The target is ribosome-binding factor A from a Cloacimonadota bacterium, though the sequence shown may be only one domain of it.

Target sequence: MSSIRIMRLQKELGRLFNAVINNKIRDPRLQWISFSAIKLSSDMQYAKVYFTFMNEKETPESLTKLLTRSSGVFKKEIATAKMMRIIPELTFIYDSVEEEAGKLDKIFAKIEKEKKDY

The binder is a nanobody, numbered here simply by counting along its chain; its starting sequence: QVQLVESGGGLVQPGGSLRLSCVASGFTSSNAPMNWFRQAPGKEREFVAGVNNRGTSTYYADSVKGRFTVSRDDAKNTVYLQMNSLKPEDTGVYYCKRLDNEELYYLWGQGTQVTVSS

Co-folded model of the target and the binder:
């Protein structure tokens, strides 16, 4: 599969996961989460799912645990959408970059490198 | 074309009130967390208040707790910041911030100026 197709699939997974967290997850502790990137392994059997949140009552550790317990919901939605032959195992990773930078760095990177791999 | 537009800023005396609006347009999903930030001249942008993806929970910086209230009206694609008991230190440009569901990066509005002076 070409790198362009992998990048598109990663974007589509991100859109799906944000739709799932916003529309299908009922745990109020997870209702502050946004997914900022999905990175697939080359064989597509593993996915790193990067998330951010803005709620100081929770910690990255507690939210990672809750998201991991909810992996089945995300995997089921991938299967229902028929996006992938093999449903990847999910690892949720806290993305501290947005919190630390406080800027629109991804917009600038997108403008300069929109057509390039990571 | 997605965008966020802030309005409702102005000049107000200490102790006064303002209500800011952030109107979201062009998004395919209305349900995402939304945050207010502010920036005073010569200072870094700082978090003010946030509302979760369903409007059921809010979070505030310590400096504004008890004075500011964030809310959302999803039928109007608008998030509000009610600012009461304003102080000169609340002066700055106020921005709203939200994930772009399609491109998976955070968007900022253009900002609305709030000036608190006697």
């Amino acid at each position: 599969m070409s790198s362009i197709r992998i990048m598109r699939l990663q974007k589509e997974l991100g859109r799906l996961f944000n739709a799932v967290i916003n529309n299908k997850i009922r745990d109020p502790r997870l209702q502050w989460i946004s997914f900022s990137a999905i990175k697939l392994s080359s064989d597509m059997q593993y996915a790193k799912v990067y998330f951010t949140f803005m709620n100081e009552k929770e910690t990255p550790e507690s939210l990672t645990k809750l998201l991991t317990r909810s992996s089945g919901v995300f995997k089921k939605e991938i299967a229902t959408a028929k996006m992938m032959r093999i449903i990847p195992e999910l690892t949720f990773i806290y993305d501290s970059v947005e919190e630390e930078a406080g800027k629109l760095d991804k917009i600038f990177a997108k403008i300069e490198k929109e057509k390039k791999d990571y | 074309q997605v965008q966020l537009v802030e309005s409702g800023g102005g000049l107000v005396q200490p102790g006064g009130s303002l209500r800011l609006s952030c109107v979201a347009s062009g998004f395919t999903s209305s349900n995402a967390p939304m945050n207010w930030f502010r920036q005073a001249p010569g200072k870094e942008r700082e978090f003010v208040a946030g509302v979760n993806n369903r409007g059921t929970s809010t979070y505030y910086a310590d400096s504004v707790k008890g004075r500011f209230t964030v809310s959302r009206d999803d039928a109007k694609n608008t998030v509000y910041l009610q600012m009461n008991s304003l102080k000169p230190e609340d002066t700055g440009v106020y921005y709203c911030k939200r994930l772009d569901n399609e491109e998976l990066y955070y968007l900022w509005g253009q900002g609305t100026q709030v000036t608190v002076s006697s």

Every structure described here, and every gain, loss or tie in binding, is a computed estimate and not a laboratory measurement.

Trial 1 was Y105→A, in CDR3 of the binder. There was reason to expect that this change made binding to the target stronger, by a plain margin in the predictions. Y105 had no steady contact with the target, and neither did A105, so the change removed a large aromatic ring that was doing no visible work. The one difference nearby was that the binder's E102 now also rested against the target's R15, beyond the salt bridge the two already shared. A likely reason is that losing an idle bulky side chain let its neighbours settle, but the contacts give only thin support for that. A105 was kept, and the design carrying it became the baseline.

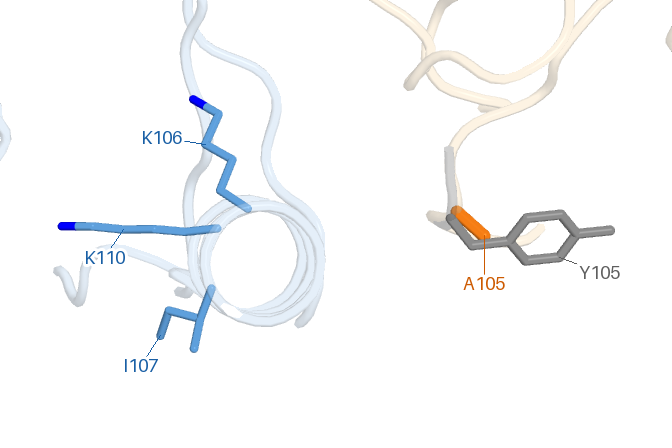
Y105→A in close-up, with the old side chain in gray, the new one in orange and the target's K106, I107 and K110 in blue. Dashes in these pictures mark polar contacts in a single prediction; the discussion ignores those that don't recur across predictions.

Trial 2 was N53→M, in CDR2. Under this variant, interaction with the target was predicted to be strongly disfavoured. In the baseline, N53 was busy: its side chain hydrogen-bonded to the target's N22 and to the backbone of Q31, it lay against both residues, and its own backbone paired with that of Q31. With M53, the model could not settle on a reliable binding pose, so there are no new contacts to compare. Methionine cannot replace asparagine's side-chain hydrogen bonds, which may be part of the reason. The baseline kept N53.

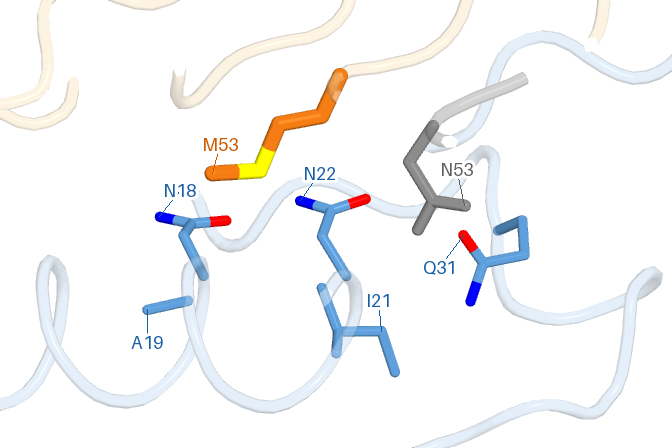
N53→M in close-up, with the target's N18, A19, I21, N22 and Q31.

Trial 3 was S57→V, also in CDR2. This change was predicted to hurt binding badly. S57 is a small polar residue that sat against the target's W32, a large aromatic side chain in a loop. Valine is similar in size but has no hydroxyl group, and with it the predicted pose again became unreliable. One might have expected a greasier residue to suit a tryptophan, so the single contact on record does not explain the size of the loss. S57 stayed.

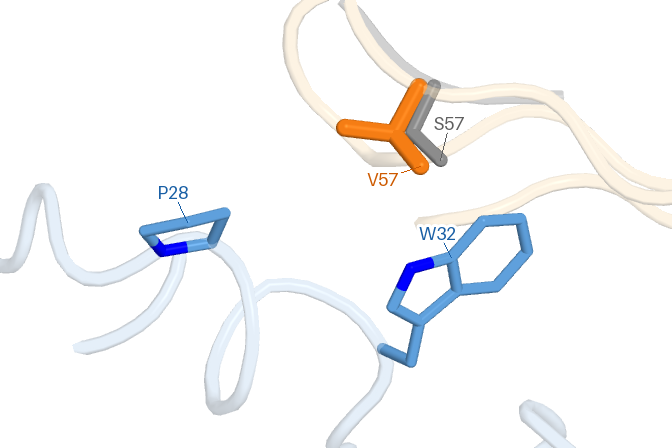
S57→V in close-up, with the target's P28 and W32.

Trial 4 was L104→T, in CDR3. A quick pass on it: the change seemed to hurt binding, with a plain predicted loss. L104 had lain against the target's K11 and G14 on a helix. T104 touched S36, on a strand, instead, and the whole binder shifted in its modelled pose. K97 and Y106 of the binder gained contact with the target's M54, but E44 lost K106, F47 lost M54, and E102 no longer rested against R15. Threonine is shorter and more polar than leucine, so it probably could not fill the same greasy role. The baseline kept L104.

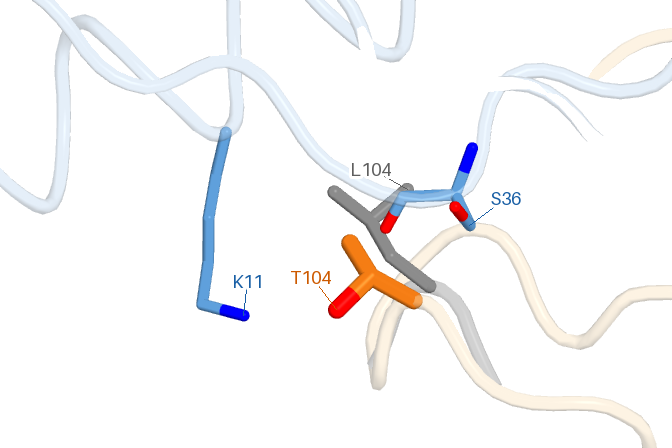
L104→T in close-up, with the old binder laid onto the new pose and the target's K11 and S36 shown.

Trial 5 was L99→F, in CDR3. With this change in place, the binder appeared to outbind the baseline by a large predicted margin. L99 had touched only S34, on one of the target's strands. F99 covered S34, F35 and S36. Elsewhere, R54 gained a side-chain hydrogen bond to the backbone of N23 and K97 came to rest on M54, while F47 lost M54 and Y59 exchanged its contacts with E56 for one with N55. The broader phenylalanine side chain probably helped by covering more of the strand. F99 joined A105 in the new baseline.

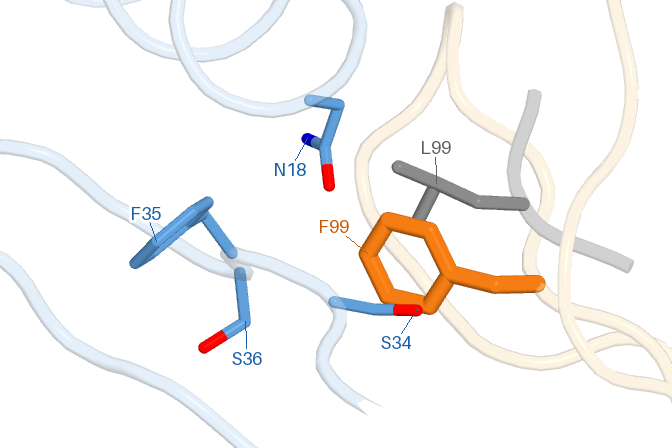
L99→F in close-up, with the target's N18, S34, F35 and S36.

Trial 6 was F99→M, at the position just changed. All told, the variant was predicted to bind the target no differently from the baseline. M99 still lay against S34 and S36 but gave up F35. The surroundings shifted too: the backbone of E103 gained a hydrogen bond to K11, and Y59 moved from W32 and N55 to E56. Methionine is long, flexible and greasy, so it could plausibly do much of phenylalanine's work here, which suggests that an aromatic ring is not strictly needed. With no predicted advantage, M99 was not adopted.

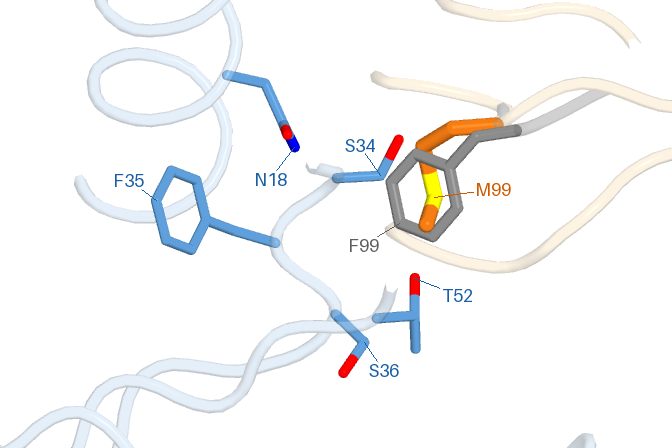
F99→M in close-up, with the target's N18, S34, F35, S36 and T52.

Trial 7 was N53→L, in CDR2, now tested alongside F99. There was reason to expect that this change made binding stronger, again by a plain predicted margin. L53 gave up the side-chain hydrogen bonds to N22 and to the backbone of Q31, but it still lay against both residues and kept the backbone pairing with Q31. The backbone of E103 gained a hydrogen bond to K11, while R54 lost its bond to the backbone of N23. Greasy packing may have made up for the lost polar contacts. That does not explain why methionine, also greasy, fared so badly here, although it was tried before F99 was in place. L53 joined A105 and F99 in the baseline.

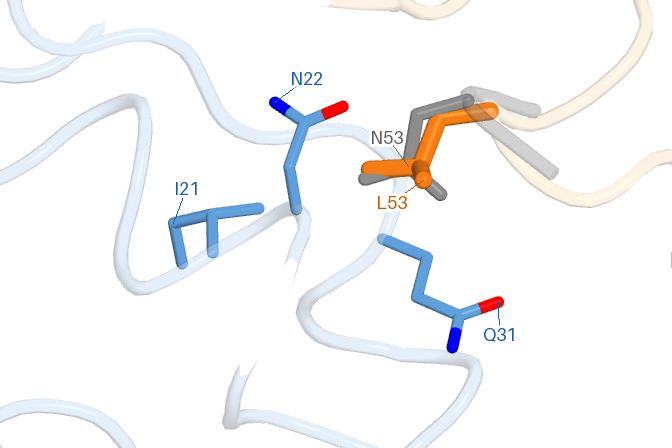
N53→L in close-up, with the target's I21, N22 and Q31.

Trial 8 was N101→F, in CDR3. Under this variant, interaction with the target was predicted to be disfavoured, by a plain margin. Both N101 and F101 lay against the target's N18, so the direct contact survived. The losses came next door: the backbones of E102 and E103 lost their hydrogen bonds to R15 and K11, and L104 no longer touched G14. New contacts from F47 to E56 and from F99 to T52 did not make up for this in the prediction. A large aromatic side chain beside a polar asparagine may have disturbed the loop around it. N101 stayed.

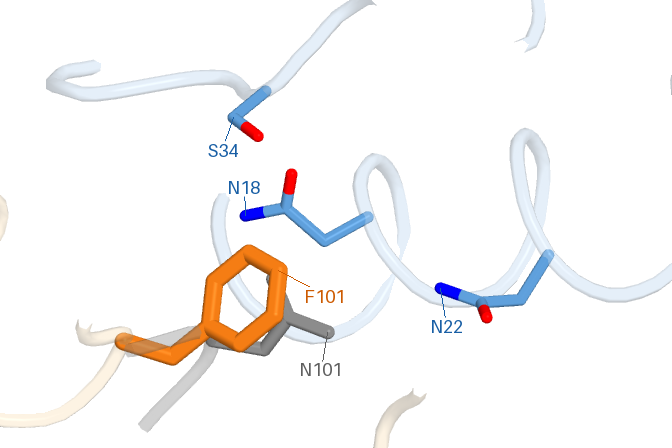
N101→F in close-up, with the target's N18, N22 and S34.

Trial 9 was A32→Y, in CDR1. This change was predicted to hurt binding, to a plain degree. A32 sat at the edge of the interface, only just reaching N22. Y32 was much larger but made only marginal contact with N18, N22 and S34. N101 meanwhile gained contacts with R15 and a hydrogen bond to N18, so the list of contacts actually grew and does not explain the loss. One possibility is that the bulky ring cost more in crowding than its weak contacts returned. A32 stayed.

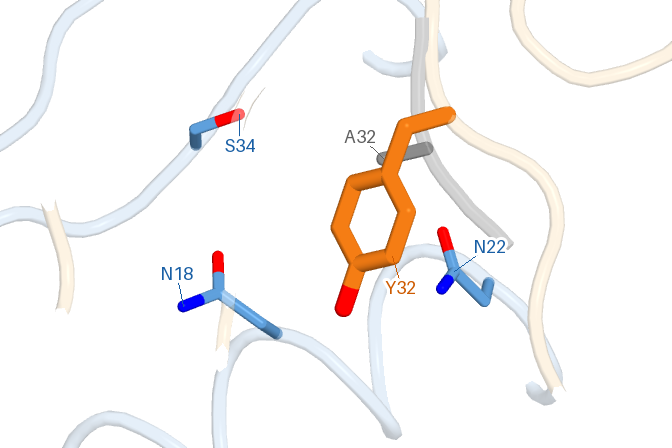
A32→Y in close-up, with the target's N18, N22 and S34.

Trial 10 was Y59→L, in CDR2. A quick pass on it: the change seemed binding-neutral in the predictions. Y59 had been resting against the target's E56. L59 lay instead along W32, N55 and K57, and F47 took up contact with E56. An aliphatic side chain can pack against a tryptophan, which may have offset what the tyrosine lost. Since nothing was gained, the baseline kept Y59.

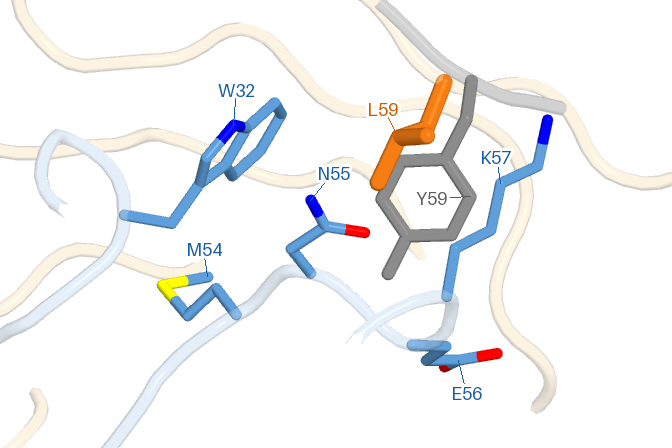
Y59→L in close-up, with the target's W32, M54, N55, E56 and K57.

Trial 11 was L104→H, back in CDR3. With this change in place, the binder appeared to underperform the baseline by a plain predicted margin. By now L104 touched K11, G14, R15 and S36. H104 kept only S36, adding a side-chain hydrogen bond to its backbone. The backbone hydrogen bonds from N31 to N22 and from E102 to R15 disappeared, as did E44's contact with K106. One new polar bond probably did not repay the lost greasy packing. L104 stayed.

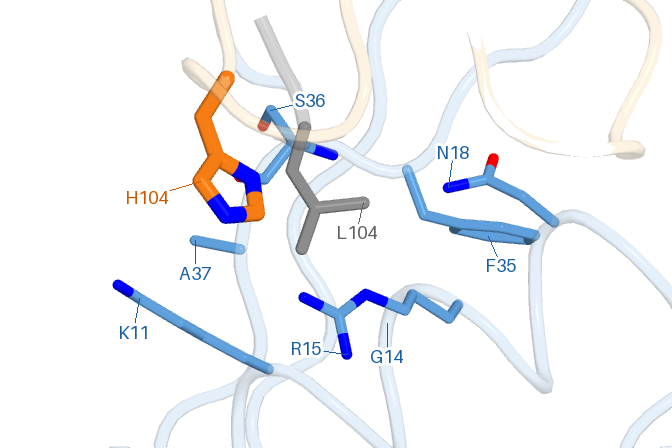
L104→H in close-up, with the target's K11, G14, R15, N18, F35, S36 and A37.

Trial 12 was L104→Q. All told, this variant was predicted to bind the target more weakly, by a plain margin. Q104 still lay against K11 and G14 but lost R15 and S36. Y59 gained a hydrogen bond to E56 and N101 gained one to the backbone of R15, while E103's backbone bond to K11 and Y106's contact with M54 were lost. Glutamine is about as long as leucine but polar, so reach alone was probably not enough. The baseline was unchanged.

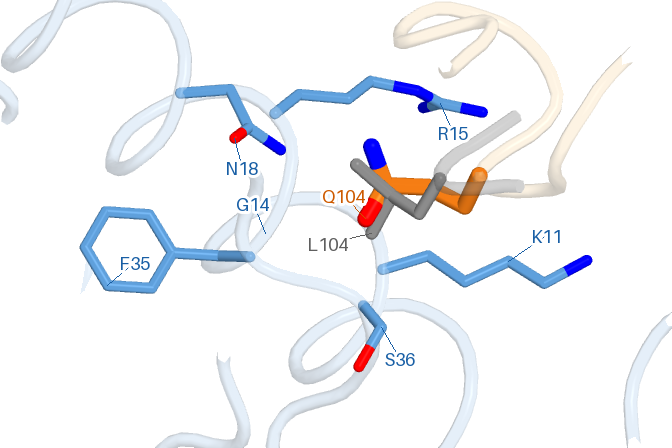
L104→Q in close-up, with the target's K11, G14, R15, N18, F35 and S36.

Trial 13 was Y59→E, in CDR2. There was reason to expect that this change made binding neither stronger nor weaker. E59 made more contacts than Y59 had: it lay against W32, N55, E56 and K57, and its side chain hydrogen-bonded to N55 and to the backbone of E56. Yet no predicted gain followed. Placing a negative charge near the target's own negative E56 may have cancelled the benefit. Y59 stayed.

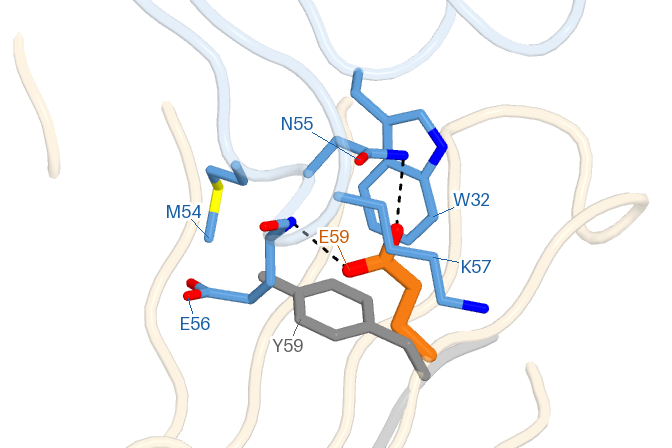
Y59→E in close-up, with the target's W32, M54, N55, E56 and K57.

Trial 14 was L104→N. Under this variant, interaction with the target was predicted to be strongly disfavoured. N104 hydrogen-bonded to the backbone of S36 and rested on that residue, but lost K11, G14 and R15. E102 formed a salt bridge with K11 while its backbone let go of R15; F99 lost F35, and N101 lost N18. Asparagine is short and polar, so it probably could not replace leucine's greasy contact with the helix. L104 stayed.

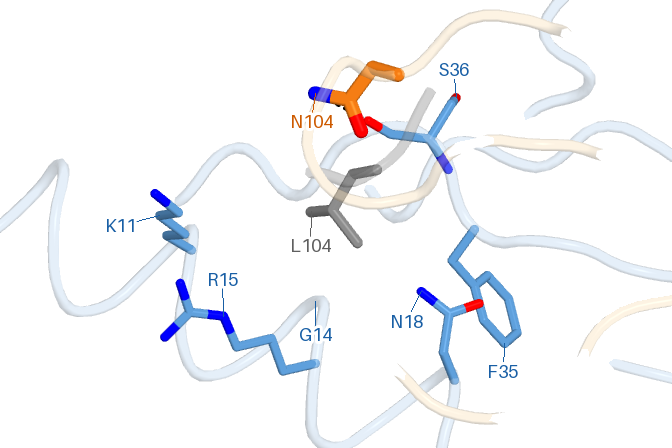
L104→N in close-up, with the target's K11, G14, R15, N18, F35 and S36.

Trial 15 was L104→G. This change was predicted to hurt binding, by a plain margin. Glycine has no side chain to offer, and G104 only just reached S36. The backbone of E102 switched its hydrogen bond from R15 to K11, and E103's backbone bond to K11 was lost. The simplest reading is that the leucine side chain itself was contributing. L104 stayed.

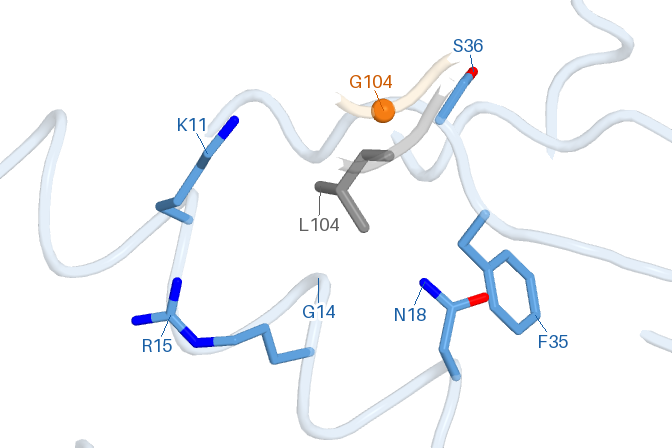
L104→G in close-up, with the target's K11, G14, R15, N18, F35 and S36.

Trial 16 was N101→L. A quick pass on it: the change seemed to hurt binding, with a plain predicted loss. As with phenylalanine, L101 still lay against N18, but the backbone hydrogen bonds from E102 to R15 and from E103 to K11 were gone, and L104 lost K11. Greasy side chains, aromatic or not, seem a poor match for this polar spot. N101 stayed.

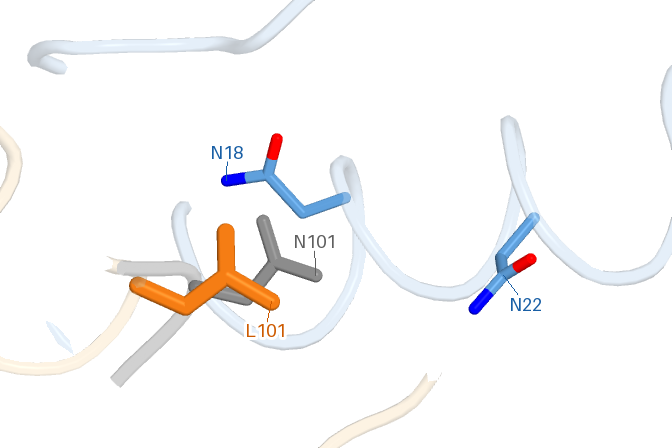
N101→L in close-up, with the target's N18 and N22.

Trial 17 was G50→K, in CDR2. With this change in place, the binder appeared to underperform the baseline by a large predicted margin. G50 had barely met W32. K50 lay against W32, and its side chain hydrogen-bonded to the backbone of M54. In exchange, N31 lost its backbone bond to N22, N52 no longer rested on Q31, and L53 lost its backbone pairing with Q31. A long, charged side chain in place of none probably disturbed the neighbouring contacts. G50 stayed.

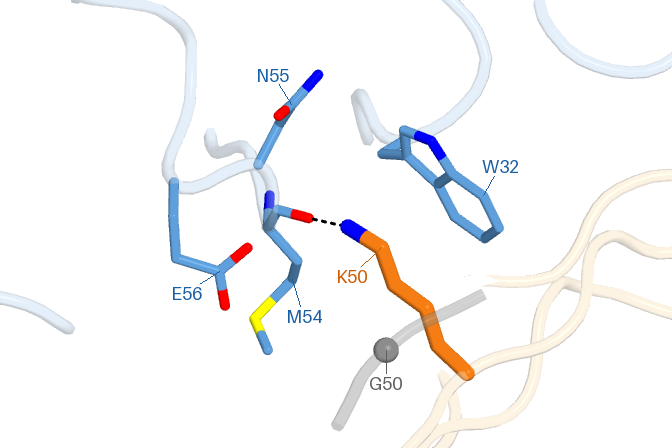
G50→K in close-up, with the target's W32, M54, N55 and E56.

The best design overall was therefore the baseline set in trial 7, carrying A105, F99 and L53, and it was predicted to bind far better than the starting nanobody. Its sequence: QVQLVESGGGLVQPGGSLRLSCVASGFTSSNAPMNWFRQAPGKEREFVAGVNLRGTSTYYADSVKGRFTVSRDDAKNTVYLQMNSLKPEDTGVYYCKRFDNEELAYLWGQGTQVTVSS

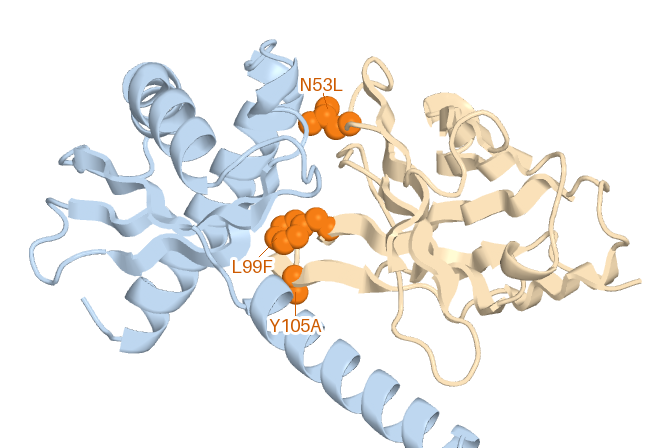
The whole final complex, with the target in pale blue, the binder in pale orange and the side chains that differ from the start as orange spheres.

What the predictions favor for this target begins with greasy side chains at two CDR3 positions. Position 104 wants leucine, which lies against K11, G14, R15 and S36; threonine, histidine, glutamine, asparagine and glycine were all predicted to be worse. Position 99 wants a side chain that covers the strand from S34 to S36. Phenylalanine was far better than leucine, and methionine about equalled phenylalanine.

Position 101, beside N18, favors asparagine over phenylalanine or leucine. At 53, leucine was preferred to asparagine, but methionine failed in an earlier background, so being greasy is not a sufficient rule. Position 59 is forgiving: tyrosine, leucine and glutamate came out alike.

Some places seem to call for small residues. Glycine at 50 and alanine at 32 were each preferred to the one larger residue tried, and alanine at 105 to tyrosine. Serine at 57 was far preferred to valine, for reasons the contacts leave open.

Charge matters too, though this part was never tested by a change. In the final model, E102 and E103 form salt bridges with the target's basic R15 and K11, and K97 forms one with its acidic E98. Keeping these pairs is a sensible default.

Finally, avoid judging a change by its own new contacts alone. K50 and H104 each gained a hydrogen bond and were still predicted to lose, while neighbouring contacts fell away.